# Shaping a minibinder for a DUF3293 protein

The target, a DUF3293 domain-containing protein from Actinomycetes, or one domain of it: MAHEHSDFQWTASSTLAQCTQGDYPWQHYLQTAVEFEGDRQAGTVWPVDCGEIGCEQPPLGPLHIITTVQPDSNPTSAENLARMAVLDHELQTAGIASITAIGVSFDGTHREESRAVFGLDDGQARALGLRFGQVAIFGWRGPRWSLLACATDRQEHRRWRWESLTTQ

The starting binder, 81 residues long: SKFFDLDEPLSEEEIEEFAEDLIRVFRRFARNNGYDPDLFAKLFEKRLRERVKSSKKPLTYREIIKIWVEVFEEVEEKRRQ

Predicted structure:
């Protein structure tokens, strides 16, 4: 009788692919730093402009940054928080390690909770991001900080610097 | 590894595991935003138990999320009073 349209949905892959066609939100993602919390590894990774000297050895192992906030949505809505719980649950049941990471715009005005996910290759991480409605995810491995589209082959790479919070 | 279907029915153990993850996410959010994490957990667990008891068939992830969202919104409204 009535079509059962669920209110709890993920952004369609065709929409995600369209979001990779121009500068928005891609340029915004390129201007995002990531904060890590914890007693021993607290700090912030800053992507740096092309041609700048970056670091070689991350203080954390190879990882990807994946959120569940849908494009153009309120990061703290009940539904986006529930989406994060779904990601956490799926990672836990799959035995995939993760920690909290927070995306922060360079001007400090926007903060968005994410997960640093360990043990995946780029293809696996992109597939996970696609499933959770993400336009793009970050990858961090050696000297390279990467922005990887989930629904298309678009990617960009940067060097990075680390700002530790453990020294005071 | 395979990710699960939100409309797949859950065992009682799976319901408990998922509910714990939902509460954990709320507690982290509450720490940064001035919510009472224990009030939320109490309300959500009560509503979830009531739905499990009254339901004729096993709940799905989607149905549990809907309960979670309802409780979140109720906690939001009480905070604003």
């Amino acid at each position: 009788m009535a079509h059962e349209h669920s209110d709890f949905q993920w952004t369609a892959s065709s929409t995600l692919a369209q979001c990779t066609q121009g500068d928005y939100p891609w340029q915004h993602y390129l201007q995002t730093a990531v904060e890590f919390e914890g007693d021993r590894q607290a700090g912030t990774v800053w992507p740096v402009d092309c041609g700048e000297i970056g670091c070689e050895q991350p203080p954390l192992g190879p990882l990807h940054i994946i959120t569940t906030v849908q494009p153009d949505s309120n990061p703290t809505s009940a539904e986006n928080l529930a989406r994060m719980a779904v990601l956490d649950h799926e990672l836990q049941t799959a035995g995939i390690a993760s920690i909290t990471a927070i995306g922060v715009s360079f001007d400090g005005t926007h903060r968005e909770e994410s997960r640093a996910v360990f043990g995946l290759d780029d293809g696996q991480a992109r597939a996970l991001g696609l499933r959770f409605g993400q336009v793009a995810i970050f990858g961090w491995r050696g000297p390279r900080w990467s922005l990887l589209a989930c629904a298309t082959d678009r990617q960009e790479h940067r060097r990075w610097r680390w700002e530790s919070l453990t020294t005071q | 590894s395979k990710f699960f279907d939100l409309d797949e029915p859950l065992s009682e153990e799976e319901i408990e595991e998922f509910a714990e993850d939902l509460i954990r996410v709320f507690r982290r959010f509450a720490r940064n935003n001035g919510y009472d994490p224990d009030l939320f957990a109490k309300l959500f667990e009560k509503r979830l138990r009531e739905r499990v008891k009254s339901s004729k068939k096993p709940l799905t992830y989607r149905e549990i999320i809907k309960i979670w969202v309802e409780v979140f919104e109720e906690v939001e409204e009480k905070r604003r009073q």

The site centers on a helical stretch of the target, where A78, L81, A82, A85 and V86 form a nonpolar surface beside the polar H89 and E90. The binder covers it with helices 1 and 3 and an N-terminal loop. All structures and binding outcomes here are computed predictions, unconfirmed by measurement.

Each mutant is built on the current lead and compared with it, beginning with the starting binder. Residues belong to the binder unless identified as the target's.

## The helical face and its edges

What happens when V25K and Y61K put lysines on helices 1 and 3? The model finds this mutant far less likely to bind. V25 lay against target L81, M84 and A85, while Y61 hydrogen-bonded to target H89. The mutant cannot be placed reliably, so the cost of burying a charge is only a plausible explanation.

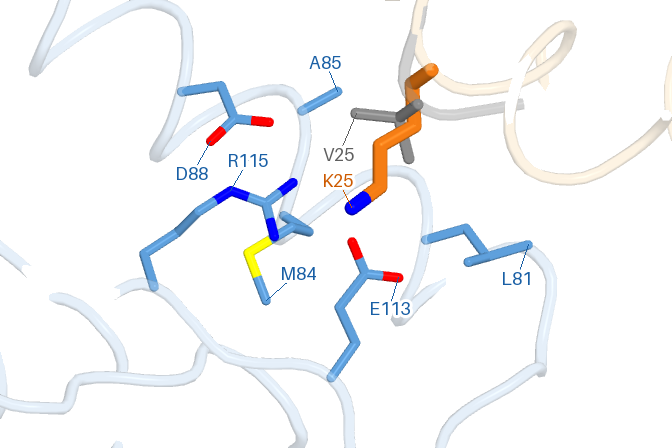
V25K, with the old side chain gray and the new one orange, near target L81, M84 and A85 in blue. These views use one predicted model apiece and draw its polar contacts as dashes; a bond that most other predictions lack is treated as absent in the text.

How does L6M in the loop fare with F18W on helix 1? Predicted binding becomes far less likely. L6 touched target F8 and V86, and F18 touched target V86 and H89. Tryptophan may be too bulky here, but there is no dependable structure to check.

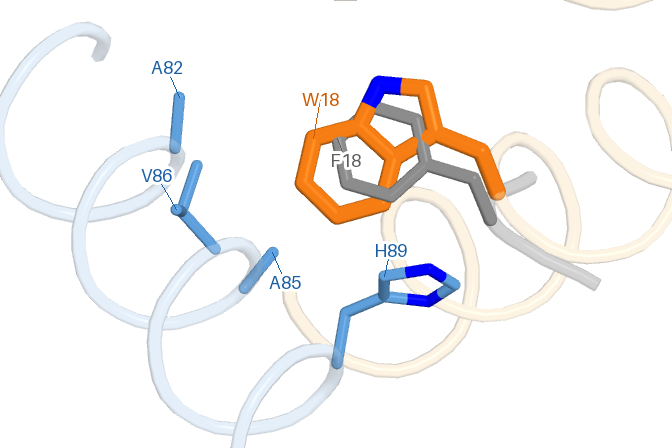
F18W beside target A82, A85, V86 and H89.

What about F3P in the loop and D21Q on helix 1? By the model, this mutant is more likely to bind, and it becomes the current lead. D21 hydrogen-bonded to target H89; glutamine rests against target D88 and H89 and bonds to target Q92. A longer, neutral side chain may suit a spot beside an acid. Proline gives up most of F3's contact with target E90 and R131, though the two mutations' effects cannot be separated.

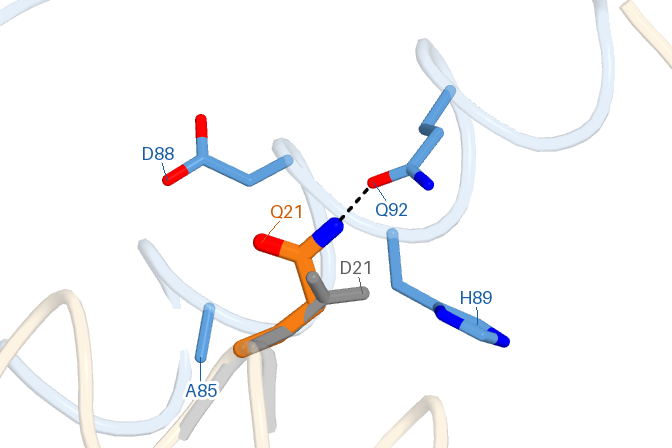
D21Q among target A85, D88, H89 and Q92.

Does K2R in the loop help alongside R28V on helix 1? The pair is computed to be less likely to bind. R28 formed salt bridges with target E37 and E113, whereas valine only grazes the latter. The new R2 brushes target R131, probably too little to replace that charge pairing.

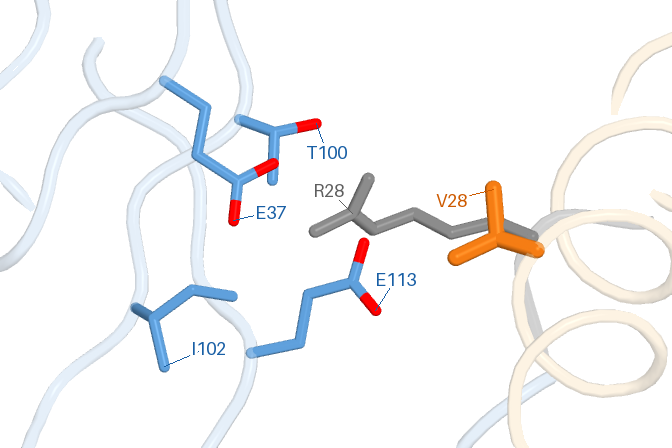
R28V near target E37, T100, I102 and E113.

What follows from F4P in the loop and L22H on helix 1? The modelled chance of binding drops sharply, and the binder shifts position. F4's contacts with target V86, H89 and E90 vanish. L22 covered target A82 and A85, but histidine keeps only the former, and its polar ring may fit poorly against alanines.

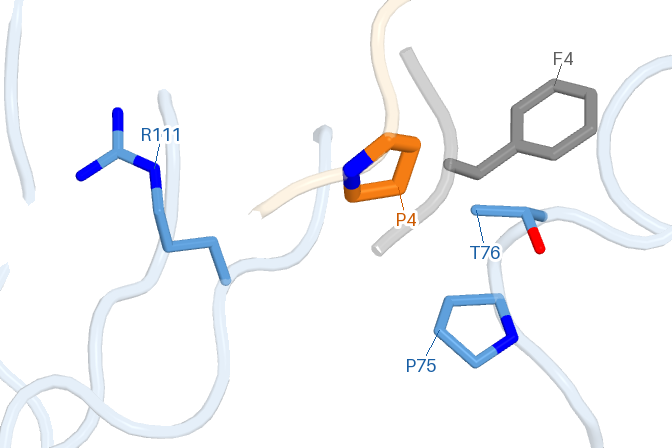
F4P, with the old binder laid onto the new pose, near target P75, T76 and R111.

Suppose F18V is paired with E73L on helix 3: what changes? Binding is less likely, according to the model. Valine loses F18's contact with target V86 and scarcely reaches target H89, and Q21 loses its bond to target Q92. Removing E73's charge from beside target E79 apparently does not compensate.

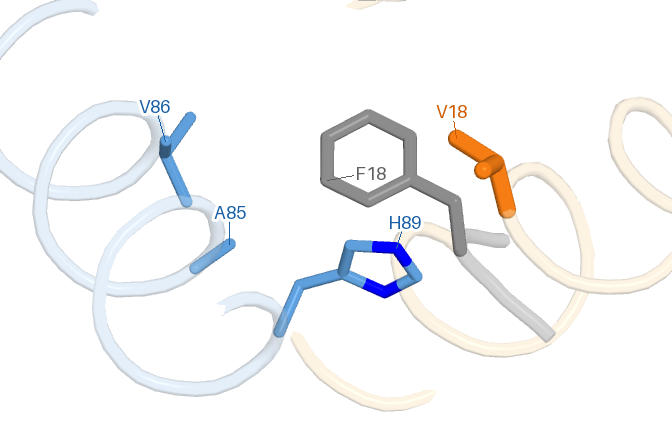
F18V facing target A85, V86 and H89.

Can helix 1 take the larger side chains of Q21R and V25F? The model rates this mutant less likely to bind. Arginine adds hydrogen bonds to target H89 and T93, and phenylalanine keeps valine's partners. However, L22 leaves target A82 and A85, and F18 leaves target V86, suggesting that the added bulk disturbs neighboring packing.

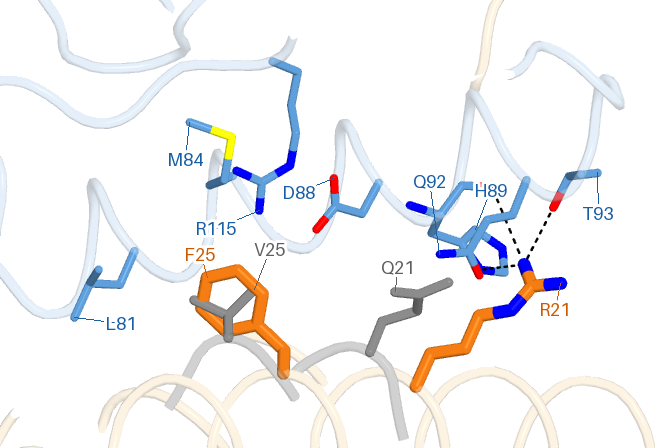
Q21R and V25F along target L81, M84, H89, Q92 and T93.

Do the conservative swaps L6M and L22I matter? They make binding less likely in the prediction. Methionine touches target F8 as leucine did, but isoleucine loses target A82, and W68 loses target A78 and A82. Branching close to the backbone may give position 22 an awkward shape.

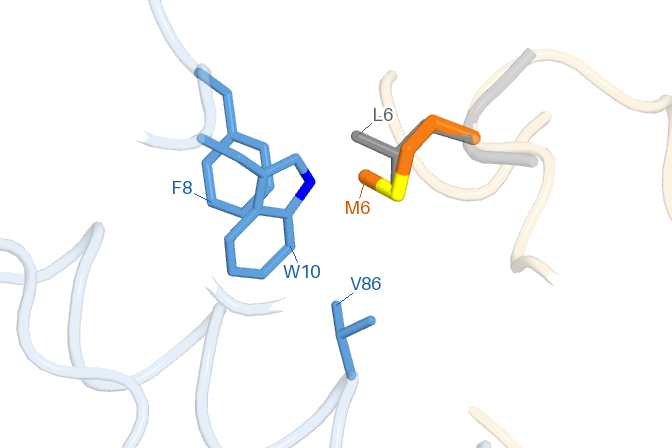
L6M beside target F8, W10 and V86.

What do F18Y and R31I, both on helix 1, bring? A mutant far less likely to bind, by the model, and with no trustworthy placement. R31 had no stable partner, while F18 lay on target V86 and H89. That casts suspicion on tyrosine's hydroxyl without isolating it.

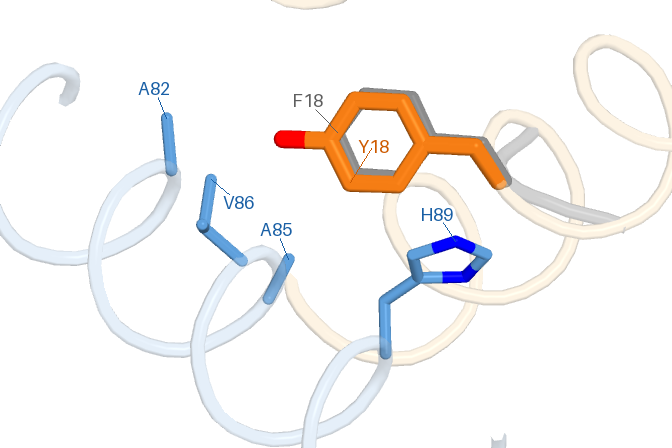
F18Y near target A82, A85, V86 and H89.

And if F18Y comes with Y61I instead? Again, predicted binding is far less likely, and the complex is uncertain. Both original rings touched target H89, and isoleucine cannot supply Y61's hydrogen bond to it. Either mutation could be responsible.

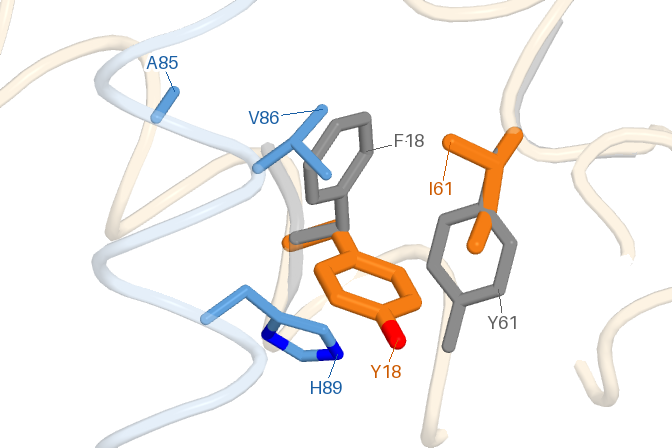
F18Y and Y61I, laid onto the earlier design's pose, by target A85, V86 and H89.

## The N-terminal loop and nearby helices

How do L6Y in the loop and K66R on helix 3 compare with the current lead? The model judges the mutant far less likely to bind. Tyrosine keeps target F8 and adds a hydrogen bond to target W10, while position 66 trades contact with target H5 for a salt bridge to target D7. F4 loses target E90 and R62 loses its bond to the backbone of target F8, but the contacts do not clearly explain so large a drop.

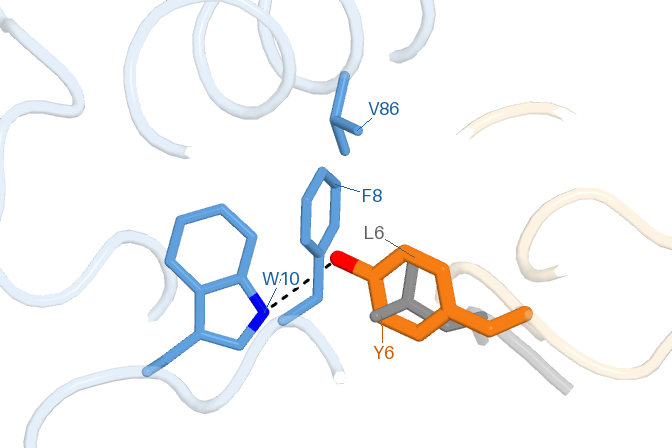
L6Y next to target F8, W10 and V86.

What if the loop takes K2E and F4V together? Binding becomes more likely in the model, and both mutations pass into the current lead. Valine gives up target H89 but keeps target V86 and E90, and its backbone now hydrogen-bonds to the latter. P3 settles against target R131, while the previously unengaged position 2 just skims target E90. A smaller residue at position 4 may let the loop approach more closely.

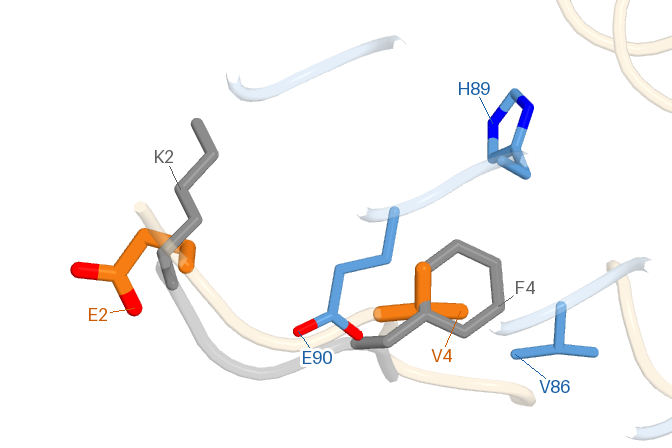
F4V and K2E near target V86, H89 and E90.

What does Q21R do when paired with R80K on helix 3? The computed likelihood of binding falls steeply. R21 keeps glutamine's partners, and position 80 has no lasting contact before or after. The loop rearranges, however: despite new contacts at its tip, V4 loses target V86 and its backbone bond to target E90. The harm may therefore be indirect.

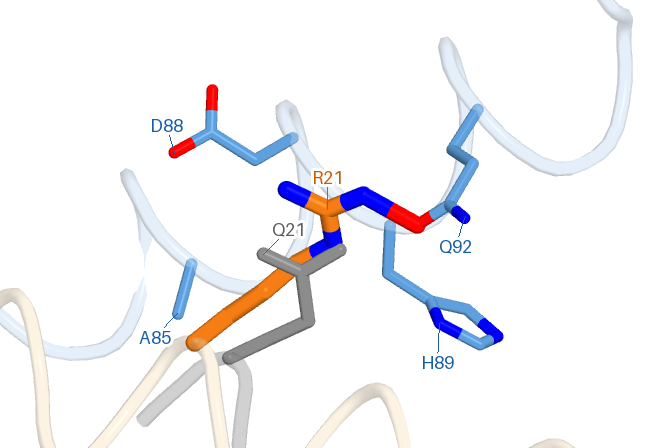
Q21R among target A85, D88, H89 and Q92.

Where do P3R and F18M leave the design? Far less likely to bind, the model says. The binder moves, position 3 loses target R131, and methionine holds none of F18's contacts with target A85, V86 and H89. Replacing rigid rings with flexible chains may loosen both spots.

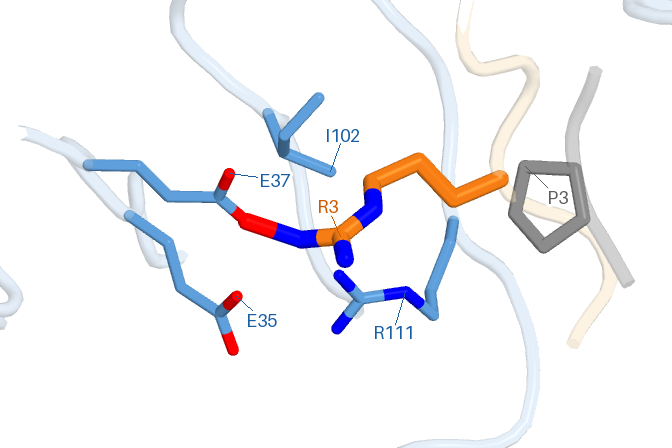
P3R, with the old binder laid onto the new pose, near target E35, E37, I102 and R111.

## The aromatic cluster and the rim

What comes of F29L on helix 1 and F72Y on helix 3? The prediction makes binding far less likely. Leucine keeps target L81 but loses target T76, while tyrosine keeps target A78 but loses target L81. W68 also leaves target A82. The original phenylalanines seem to cover this largely nonpolar patch better.

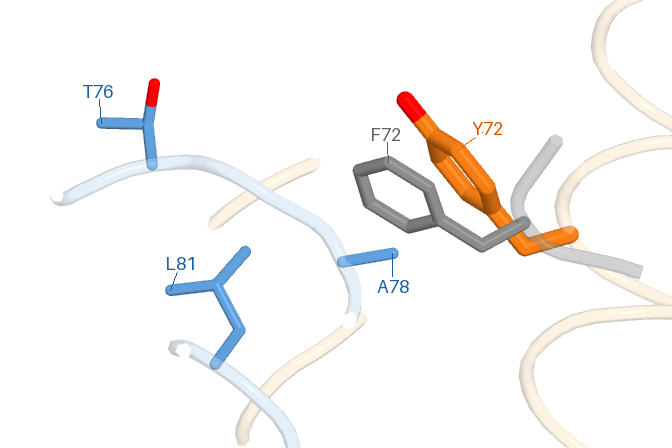
F72Y beside target T76, A78 and L81.

How about N32K on helix 1 with W68F on helix 3? This mutant is more likely to bind by the model and takes over as the current lead. N32 had no regular partner, whereas lysine forms a salt bridge with target E113, despite the positive target R111 nearby. Phenylalanine keeps tryptophan's contacts with target A78, L81 and A82. The gain could reflect the charge pair, the smaller ring or both.

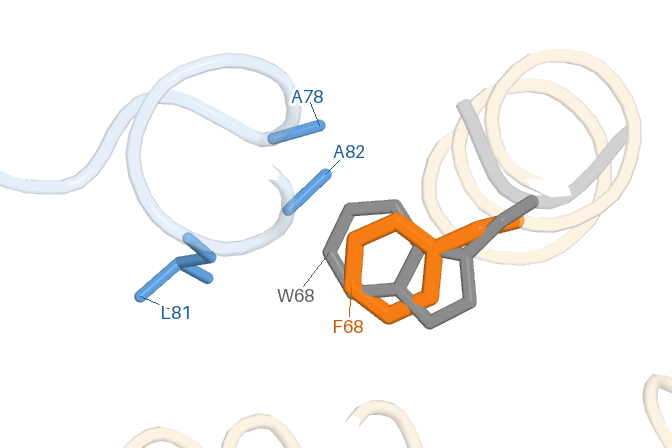
W68F against target A78, L81 and A82.

What is the effect of V4P with Q21S? The modelled chance of binding stays about level, and the current lead is kept. By now V4 lies against target W10, E90, R131 and F132. Proline preserves most of that packing but loses the backbone hydrogen bonds, serine touches only target A85, and K32's salt bridge disappears. The contacts do not explain why these losses cost so little.

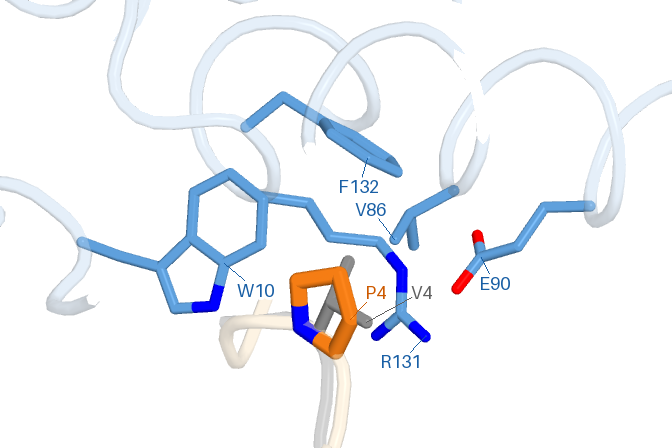
V4P among target W10, V86, E90, R131 and F132.

Do E17Q and R24E on helix 1 shift the balance? The model finds binding about as likely as before, so neither is carried forward. E17's hydrogen bond to target H89 fades to a light touch. Position 24 loses a salt bridge with target D88 but also sheds a repulsion from target R115, changes that may cancel.

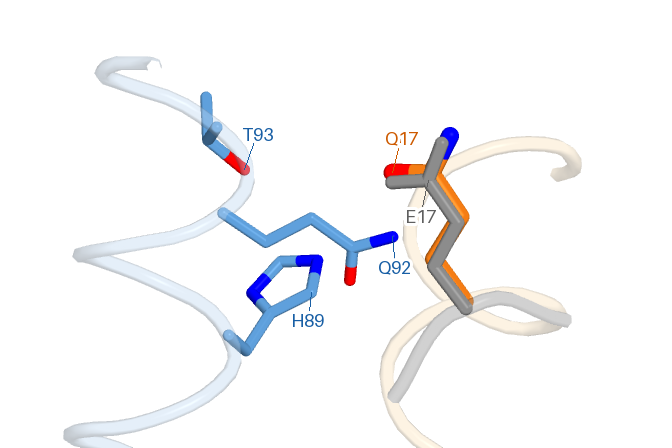
E17Q near target H89, Q92 and T93.

## The whole interface

The best design carries K2E, F3P, F4V, D21Q, N32K and W68F, and by the model it is far more likely to bind than the starting binder.

Its sequence: SEPVDLDEPLSEEEIEEFAEQLIRVFRRFARKNGYDPDLFAKLFEKRLRERVKSSKKPLTYREIIKIFVEVFEEVEEKRRQ

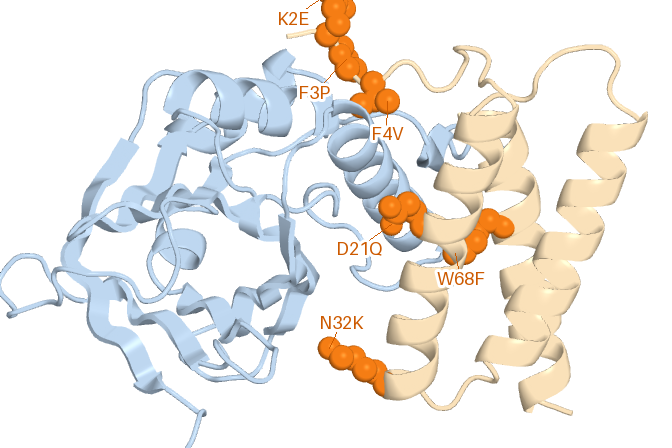
The final complex, with the target pale blue, the binder pale orange and side chains that differ from the start as orange spheres.

Because mutations came in pairs, lessons about single positions are inferences. The predictions favor a closely fitted nonpolar face over target A78 through V86: F18, L22, V25 and F29 on helix 1, with F68 and F72 on helix 3 and Y61 bonding to target H89. Around it, they favor positive side chains at 28 and 32 near target E113, and a neutral polar residue at 21. In the loop, they favor L6 and compact residues at 3 and 4, near target W10.

The predictions argue against charge or extra bulk at 25, histidine or isoleucine at 22, arginine at 21, and giving up R28 or Y61. Every mutant that replaces F18 or L6 also fares worse. Extra hydrogen bonds appear to be a poor trade when they disturb the nonpolar fit.